# A nanobody against a bacterial plasmid maintenance system killer protein

A proline closes the chain of this bacterial plasmid maintenance system killer protein. It sits at one edge of the binding site, which also takes in an acidic helix and an exposed strand.

The target sequence: MQITYEDDSVRELFEDLCQVQMPKGLMKKQIDPELTRAVKKRYDQLRAADNFYIFQATGLGKPHSLTGMEGCYGVHVTANWRLVVKPIANDTLPETLKNCDTVQIKGVVDYHGKGAKNNWIIP

The starting nanobody: QVQLQESGGGLVQAGGSLRLSCAASGRTDSIYEVGWFRQAPGKEREFVATVVLKINLLVYADFVKGRFTLSRDNAKNMVYLQMNSLKPEDTAVYYCGASPRYYRRYTADEYDYWGQGTQVTVSS

Structure prediction before any mutation:
Amino acid sequence: MQITYEDDSVRELFEDLCQVQMPKGLMKKQIDPELTRAVKKRYDQLRAADNFYIFQATGLGKPHSLTGMEGCYGVHVTANWRLVVKPIANDTLPETLKNCDTVQIKGVVDYHGKGAKNNWIIP
Amino acid sequence: QVQLQESGGGLVQAGGSLRLSCAASGRTDSIYEVGWFRQAPGKEREFVATVVLKINLLVYADFVKGRFTLSRDNAKNMVYLQMNSLKPEDTAVYYCGASPRYYRRYTADEYDYWGQGTQVTVSS
Repeated sequence: MQITYEDDSVRELFEDLCQVQMPKGLMKKQIDPELTRAVKKRYDQLRAADNFYIFQATGLGKPHSLTGMEGCYGVHVTANWRLVVKPIANDTLPETLKNCDTVQIKGVVDYHGKGAKNNWIIP
Repeated sequence: QVQLQESGGGLVQAGGSLRLSCAASGRTDSIYEVGWFRQAPGKEREFVATVVLKINLLVYADFVKGRFTLSRDNAKNMVYLQMNSLKPEDTAVYYCGASPRYYRRYTADEYDYWGQGTQVTVSS
């Protein structure tokens, strides 16, 4: 599928988390390279699927609809981290999602810790 | 409002070490980046190193070449710059900077909050 982002800030943070680009004259040191690989793996799986219905049918990252976020899905990255995505479609019916070739990355959320402190890492 | 205060500067011989500290206070929960810049006389502020807090990414200028190490203590709202193998060309005023927005350029004009600076002098 084609990947879009909610805005440029989400795109830039997401790309830097994956270490896809770095300006000349700079060096970066990732503190948690396993997290970087896990996020990039889900990104690559979304890109490889022809449509969002096929992506869901893989079961990879256990895609699940999110209560309170219309048309959004959570995809597991780690035990605590979720990639939040929105298929660009008029609804979430199976026939509509079979024709959905574009997915928006809304961000990354940390469900780590007990209770109400779910933190958005991205944006 | 974010307040930053540097410490740990001084005079050292070439090949020596210093540890700079940056203490952050105020509304620190809205900060995306905390980093170090340096300014030699007659020059503009030069990027040294920063941490992108939300994703824990450390970014260094190439001239650092592993000589400097950035670290943080979140409980104390502290960012540290361990400077090893110091050279006379490292002589500058070192500034701690913070940005309330994420920008990829790592330039001084992207940072809104600054400390007063701490002098580092490396003698030959």

Residues are numbered sequentially along each chain, not by an antibody scheme. All structures and binding effects here are computed, and none is an experimental observation. Replacements are always in the nanobody, and each step is compared with the current lead, initially the starting design.

## The target's C-terminus and the surrounding loops

The first step is p.Tyr32Ile + p.Tyr106Trp. Tyr32 in CDR1 grazes the target's Leu13 and Pro123, while Tyr106 in CDR3 rests on its Leu26. The pair comes out behind in the prediction. No reliable pose emerges, and either replacement could be responsible.

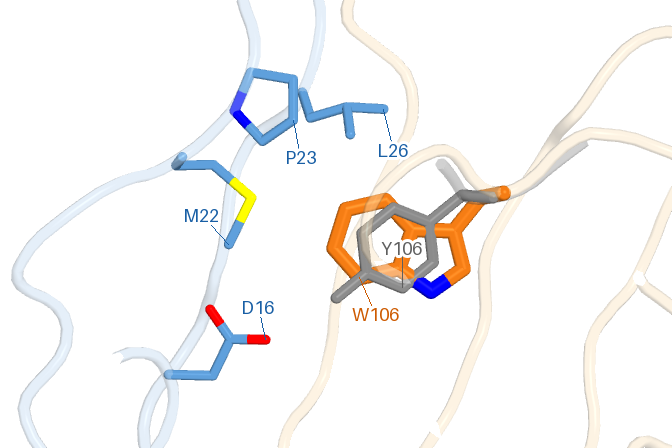
The p.Tyr106Trp replacement, overlaid on the earlier pose near target Asp16, Met22, Pro23 and Leu26, with the old side chain gray, the new one orange and target residues blue. The close-ups each come from a single predicted structure, whose polar contacts are dashed; the text counts only contacts that most of the models share.

Next comes p.Tyr32Phe + p.Lys54His, again changing the lightly engaged Tyr32, along with a CDR2 lysine that hydrogen-bonds to the backbone of target Pro123. The predicted effect is negative. The pose is uncertain, though histidine may be too short to stand in for lysine.

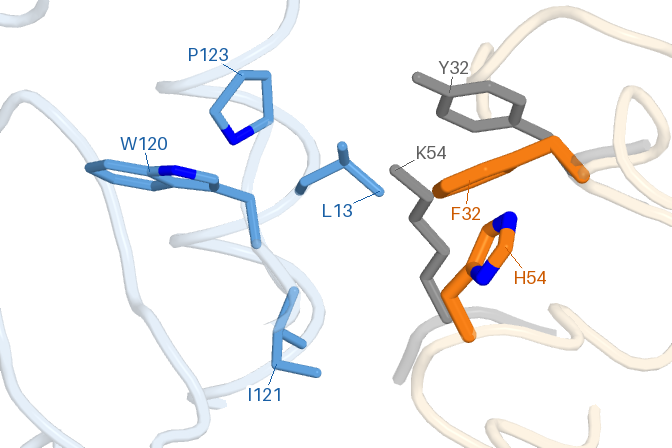
The p.Tyr32Phe + p.Lys54His pair, overlaid on the earlier pose beside target Leu13, Trp120, Ile121 and Pro123.

With p.Lys54Arg, only that lysine bonded to Pro123 changes. This is a predicted gain and becomes the current lead. Arg54 hydrogen-bonds to the backbone of target Trp120, and the binder's Tyr32 settles against Leu13. The long reach and multiple donors of arginine probably suit the exposed carbonyls here.

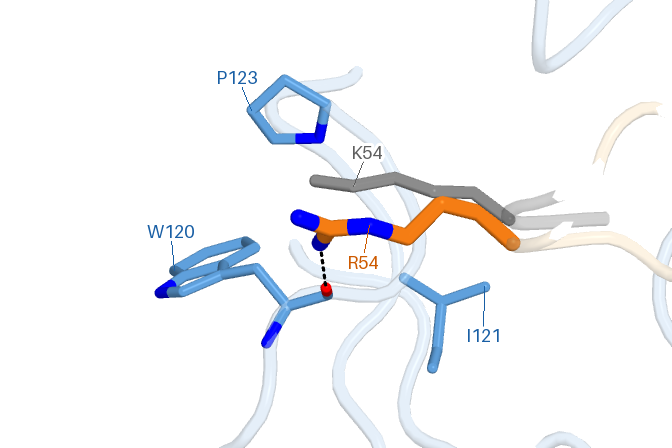
The p.Lys54Arg replacement beside target Trp120, Ile121 and Pro123.

The step p.Glu33Met + p.Tyr103Arg alters a CDR1 and a CDR3 residue, neither in steady contact with the target. It comes out ahead in the prediction, and both are kept. The new side chains make no persistent contact either, although a more positive binder might suit the acidic helix.

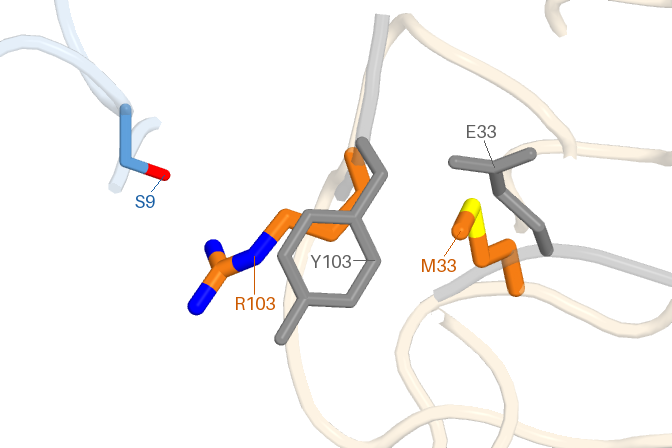
The p.Glu33Met + p.Tyr103Arg pair, with target Ser9.

In p.Arg54Tyr + p.Leu57Gly, both sites belong to CDR2. Arg54 now bonds to the backbone of target Trp120 and Pro123 and lies against Ile121, while Leu57 touches target Ile31. The predicted loss is large, and no dependable pose remains. Losing the arginine's donors, losing the leucine's packing or loosening the loop could each contribute.

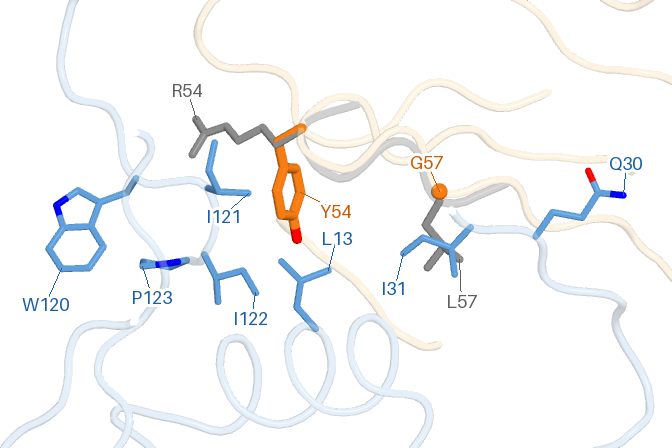
The p.Arg54Tyr + p.Leu57Gly pair, overlaid on the earlier pose near target Ile31 and Trp120 through Pro123.

## The base of CDR3

The replacement p.Asp112Ala trims a residue with no lasting target contact. The predicted effect is positive, so it joins the current lead. Ala112 also stays clear, but the binder's Asp62 gains a backbone hydrogen bond with target Gly25, and its Arg104 gains one to Glu12 and touches Pro23. An indirect effect on loop shape or charge seems likely.

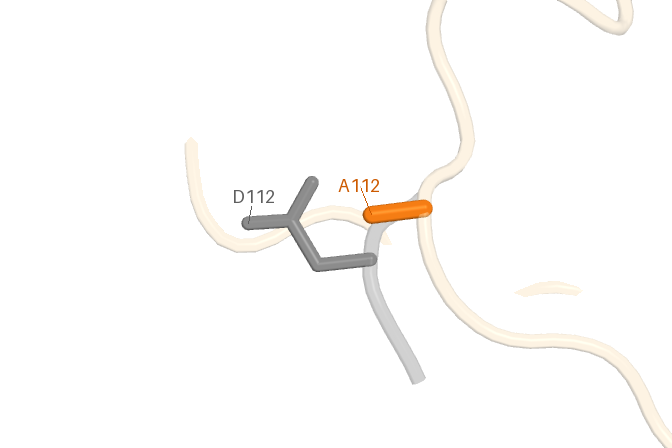
The p.Asp112Ala replacement, with no target residue near enough to draw.

At the other end of the loop, p.Ser99Gly changes another residue that stands off the target. The prediction is essentially level, and the current lead stays. Gly99 makes no steady contact, and exchanges elsewhere, such as binder Phe47 moving from target Leu26 to Met27, apparently cancel out.

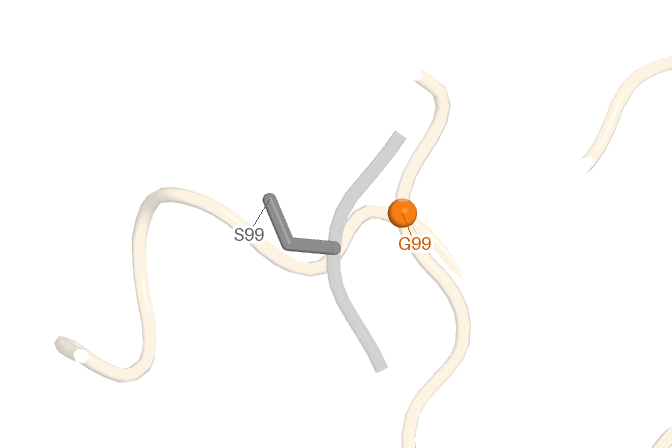
The p.Ser99Gly replacement, with no target residue in drawing range.

## Around target Leu13, Pro123 and the strand

The step p.Tyr32Asn replaces a ring that now lies against target Leu13 and Pro123 and hydrogen-bonds to the latter's backbone. It gives a predicted loss. Asn32 holds no steady contact, and the bond from binder Asp62 to Gly25 disappears. Asparagine is probably too small and polar to span this patch.

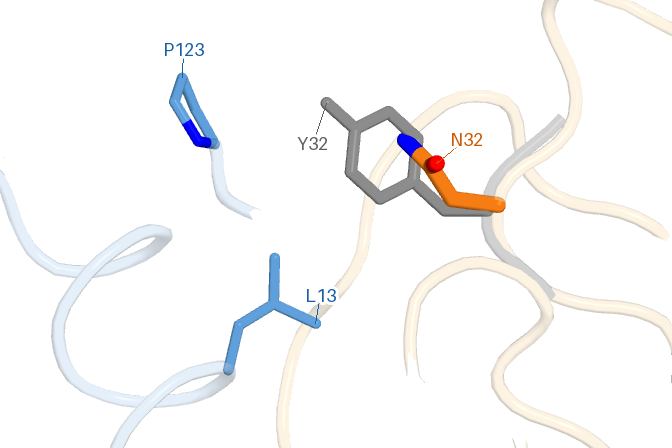
The p.Tyr32Asn replacement near target Leu13 and Pro123.

Then p.Arg54Asp + p.Leu58Gly changes the arginine at the target's C-terminus and a leucine that pairs backbones with target Lys29 and touches Ile31. The variant falls far behind in the prediction, without a trustworthy pose. Aspartate cannot donate to carbonyls, and glycine may weaken strand pairing, but their shares cannot be separated.

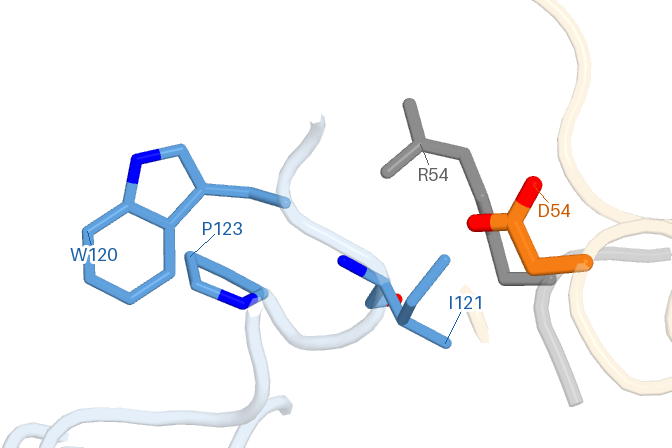
The p.Arg54Asp replacement, overlaid on the earlier pose beside target Trp120, Ile121 and Pro123.

Combining p.Tyr32Asn + p.Ser99Gly changes the ring on Leu13 and Pro123 together with the noncontacting serine. The predicted effect is negative. Asn32 only brushes Leu13, and CDR2 contacts rearrange along the target strand. Given the single replacements, asparagine is the likelier cause.

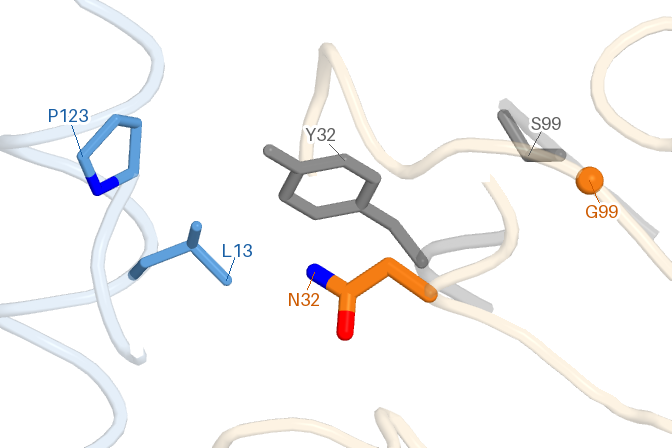
The p.Tyr32Asn + p.Ser99Gly pair, with target Leu13 and Pro123.

## The acidic helix and its flanks

In CDR3, p.Tyr102Asp replaces a ring that covers target Glu12, Leu13 and Asp16 and hydrogen-bonds to Asp16. A large predicted loss follows. No convincing pose is found, plausibly because the packing is gone and a carboxylate would face acidic neighbours.

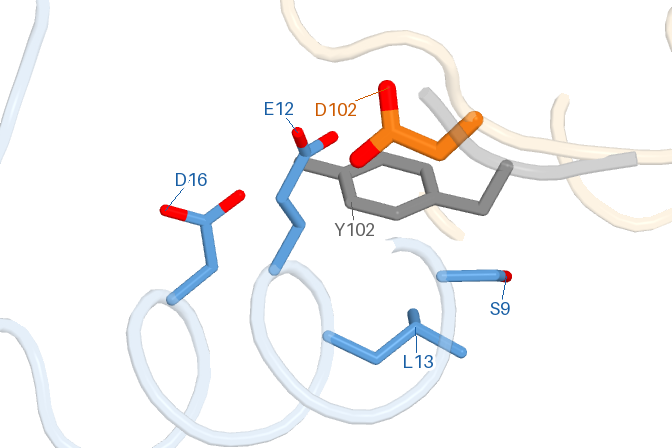
The p.Tyr102Asp replacement, overlaid on the earlier pose near target Ser9, Glu12, Leu13 and Asp16.

Further along CDR3, p.Arg105Asp + p.Thr107Pro changes residues with no steady target contact. The pair comes out far ahead in the prediction and becomes the current lead. Asp105 just brushes target Met27 and Pro107 makes no stable contact, yet the pose shifts. Binder Tyr32 switches its hydrogen bond from Pro123 to the Ile121 backbone, Phe47 moves from Leu26 to Met27, and Ile55 trades Asp16 for Ile31. Proline may stiffen the loop, or the charge reversal may reposition it; neither is tested alone.

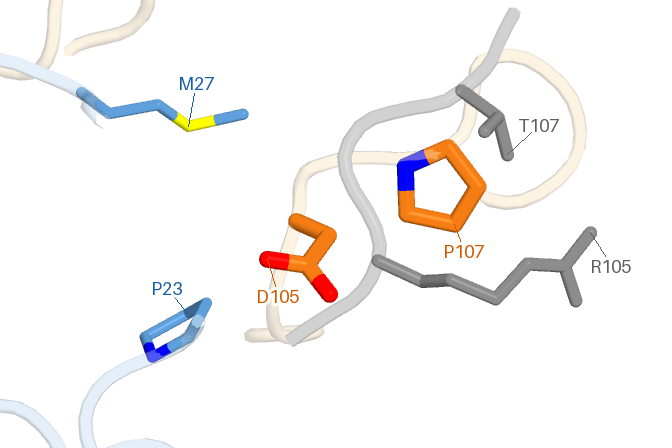
The p.Arg105Asp + p.Thr107Pro pair near target Pro23 and Met27.

With p.Tyr102His, the tyrosine being replaced retains its helix contacts and also makes a backbone hydrogen bond to target Ser9. The predicted effect is strongly negative. His102 preserves the packing and the Asp16 bond but loses the Ser9 bond. The pose shifts, returning binder Tyr32, Phe47 and Ile55 to earlier partners and taking Arg54 off Ile121. Tyrosine's greater length may help set the whole binder's position.

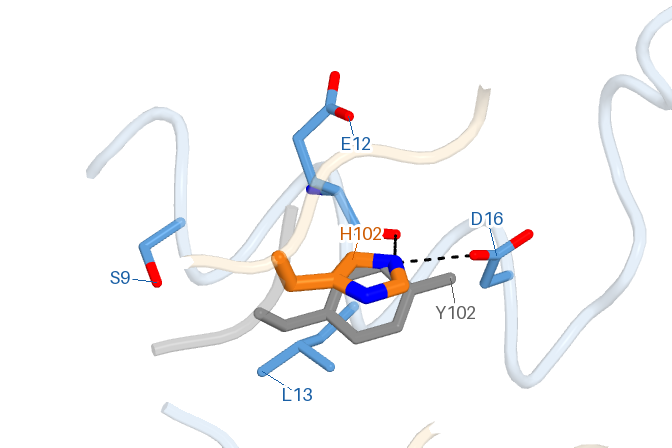
The p.Tyr102His replacement against target Ser9, Glu12, Leu13 and Asp16.

In p.Tyr32Phe + p.Arg101Ser, the tyrosine lies on target Leu13 and Pro123 and bonds to Ile121, while the arginine skims Ser9. The prediction shows no real change, and the pair is not carried forward. Phe32 keeps the packing without the hydrogen bond, and Ser101 still skims Ser9, suggesting that the ring matters more than its hydroxyl.

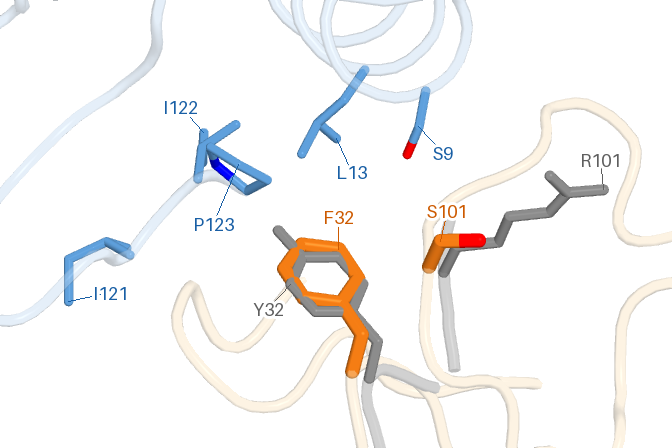
The p.Tyr32Phe + p.Arg101Ser pair near target Ser9, Leu13 and Ile121 through Pro123.

The step p.Tyr32Leu + p.Asp105Phe replaces that same tyrosine and the aspartate at the edge of target Met27. It brings a large predicted loss, with the pose unresolved. Either the missing ring at 32 or the added bulk at 105 could explain it.

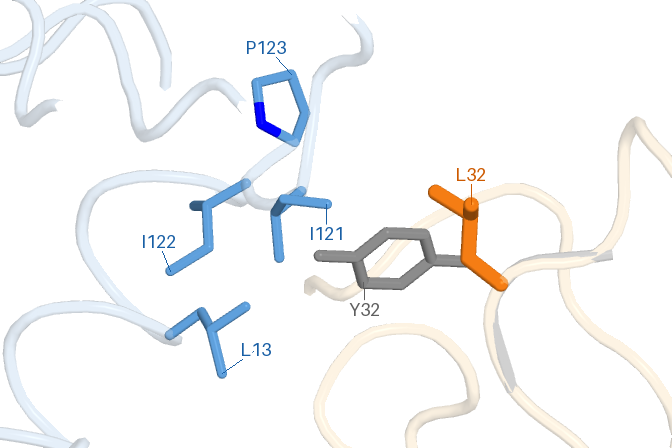
The p.Tyr32Leu replacement, overlaid on the earlier pose near target Leu13 and Ile121 through Pro123.

## The whole interface

The best design carries p.Glu33Met + p.Lys54Arg + p.Tyr103Arg + p.Arg105Asp + p.Thr107Pro + p.Asp112Ala. It comes out far ahead of the start in the prediction, with a confidently modelled interface.

Its sequence: QVQLQESGGGLVQAGGSLRLSCAASGRTDSIYMVGWFRQAPGKEREFVATVVLRINLLVYADFVKGRFTLSRDNAKNMVYLQMNSLKPEDTAVYYCGASPRYRRDYPADEYAYWGQGTQVTVSS

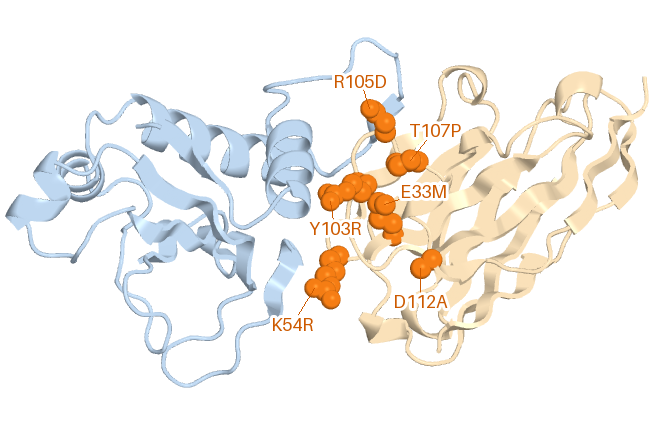
The final complex, with the target pale blue, the binder pale orange and side chains that differ from the start as orange spheres.

On the target's acidic helix, the predictions favor tyrosine at binder position 102, flanked by positive charge: in the final model, Arg103 forms a salt bridge with Glu12, and Arg104 with Glu15 and Asp16. At the target's C-terminus, they favor arginine at 54 for the backbone and an aromatic ring at 32 over Leu13 and Pro123.

Hydrophobic binder residues carry much of the rest. Ile55 nestles among target Leu13, Leu17, Ile31, Leu35 and Trp81, while Phe47, Val59 and Tyr106 surround Met27. The backbones of binder Leu58 and Tyr60 pair with target Gln30 and Lys28. Away from the main contacts, the predictions favor Ala112, Met33 together with Arg103, and Asp105 together with Pro107.

They disfavor aspartate or histidine at 102 and asparagine at 32. Giving up Arg54 while putting glycine at 57 or 58 is also best avoided, though that evidence comes only from paired replacements.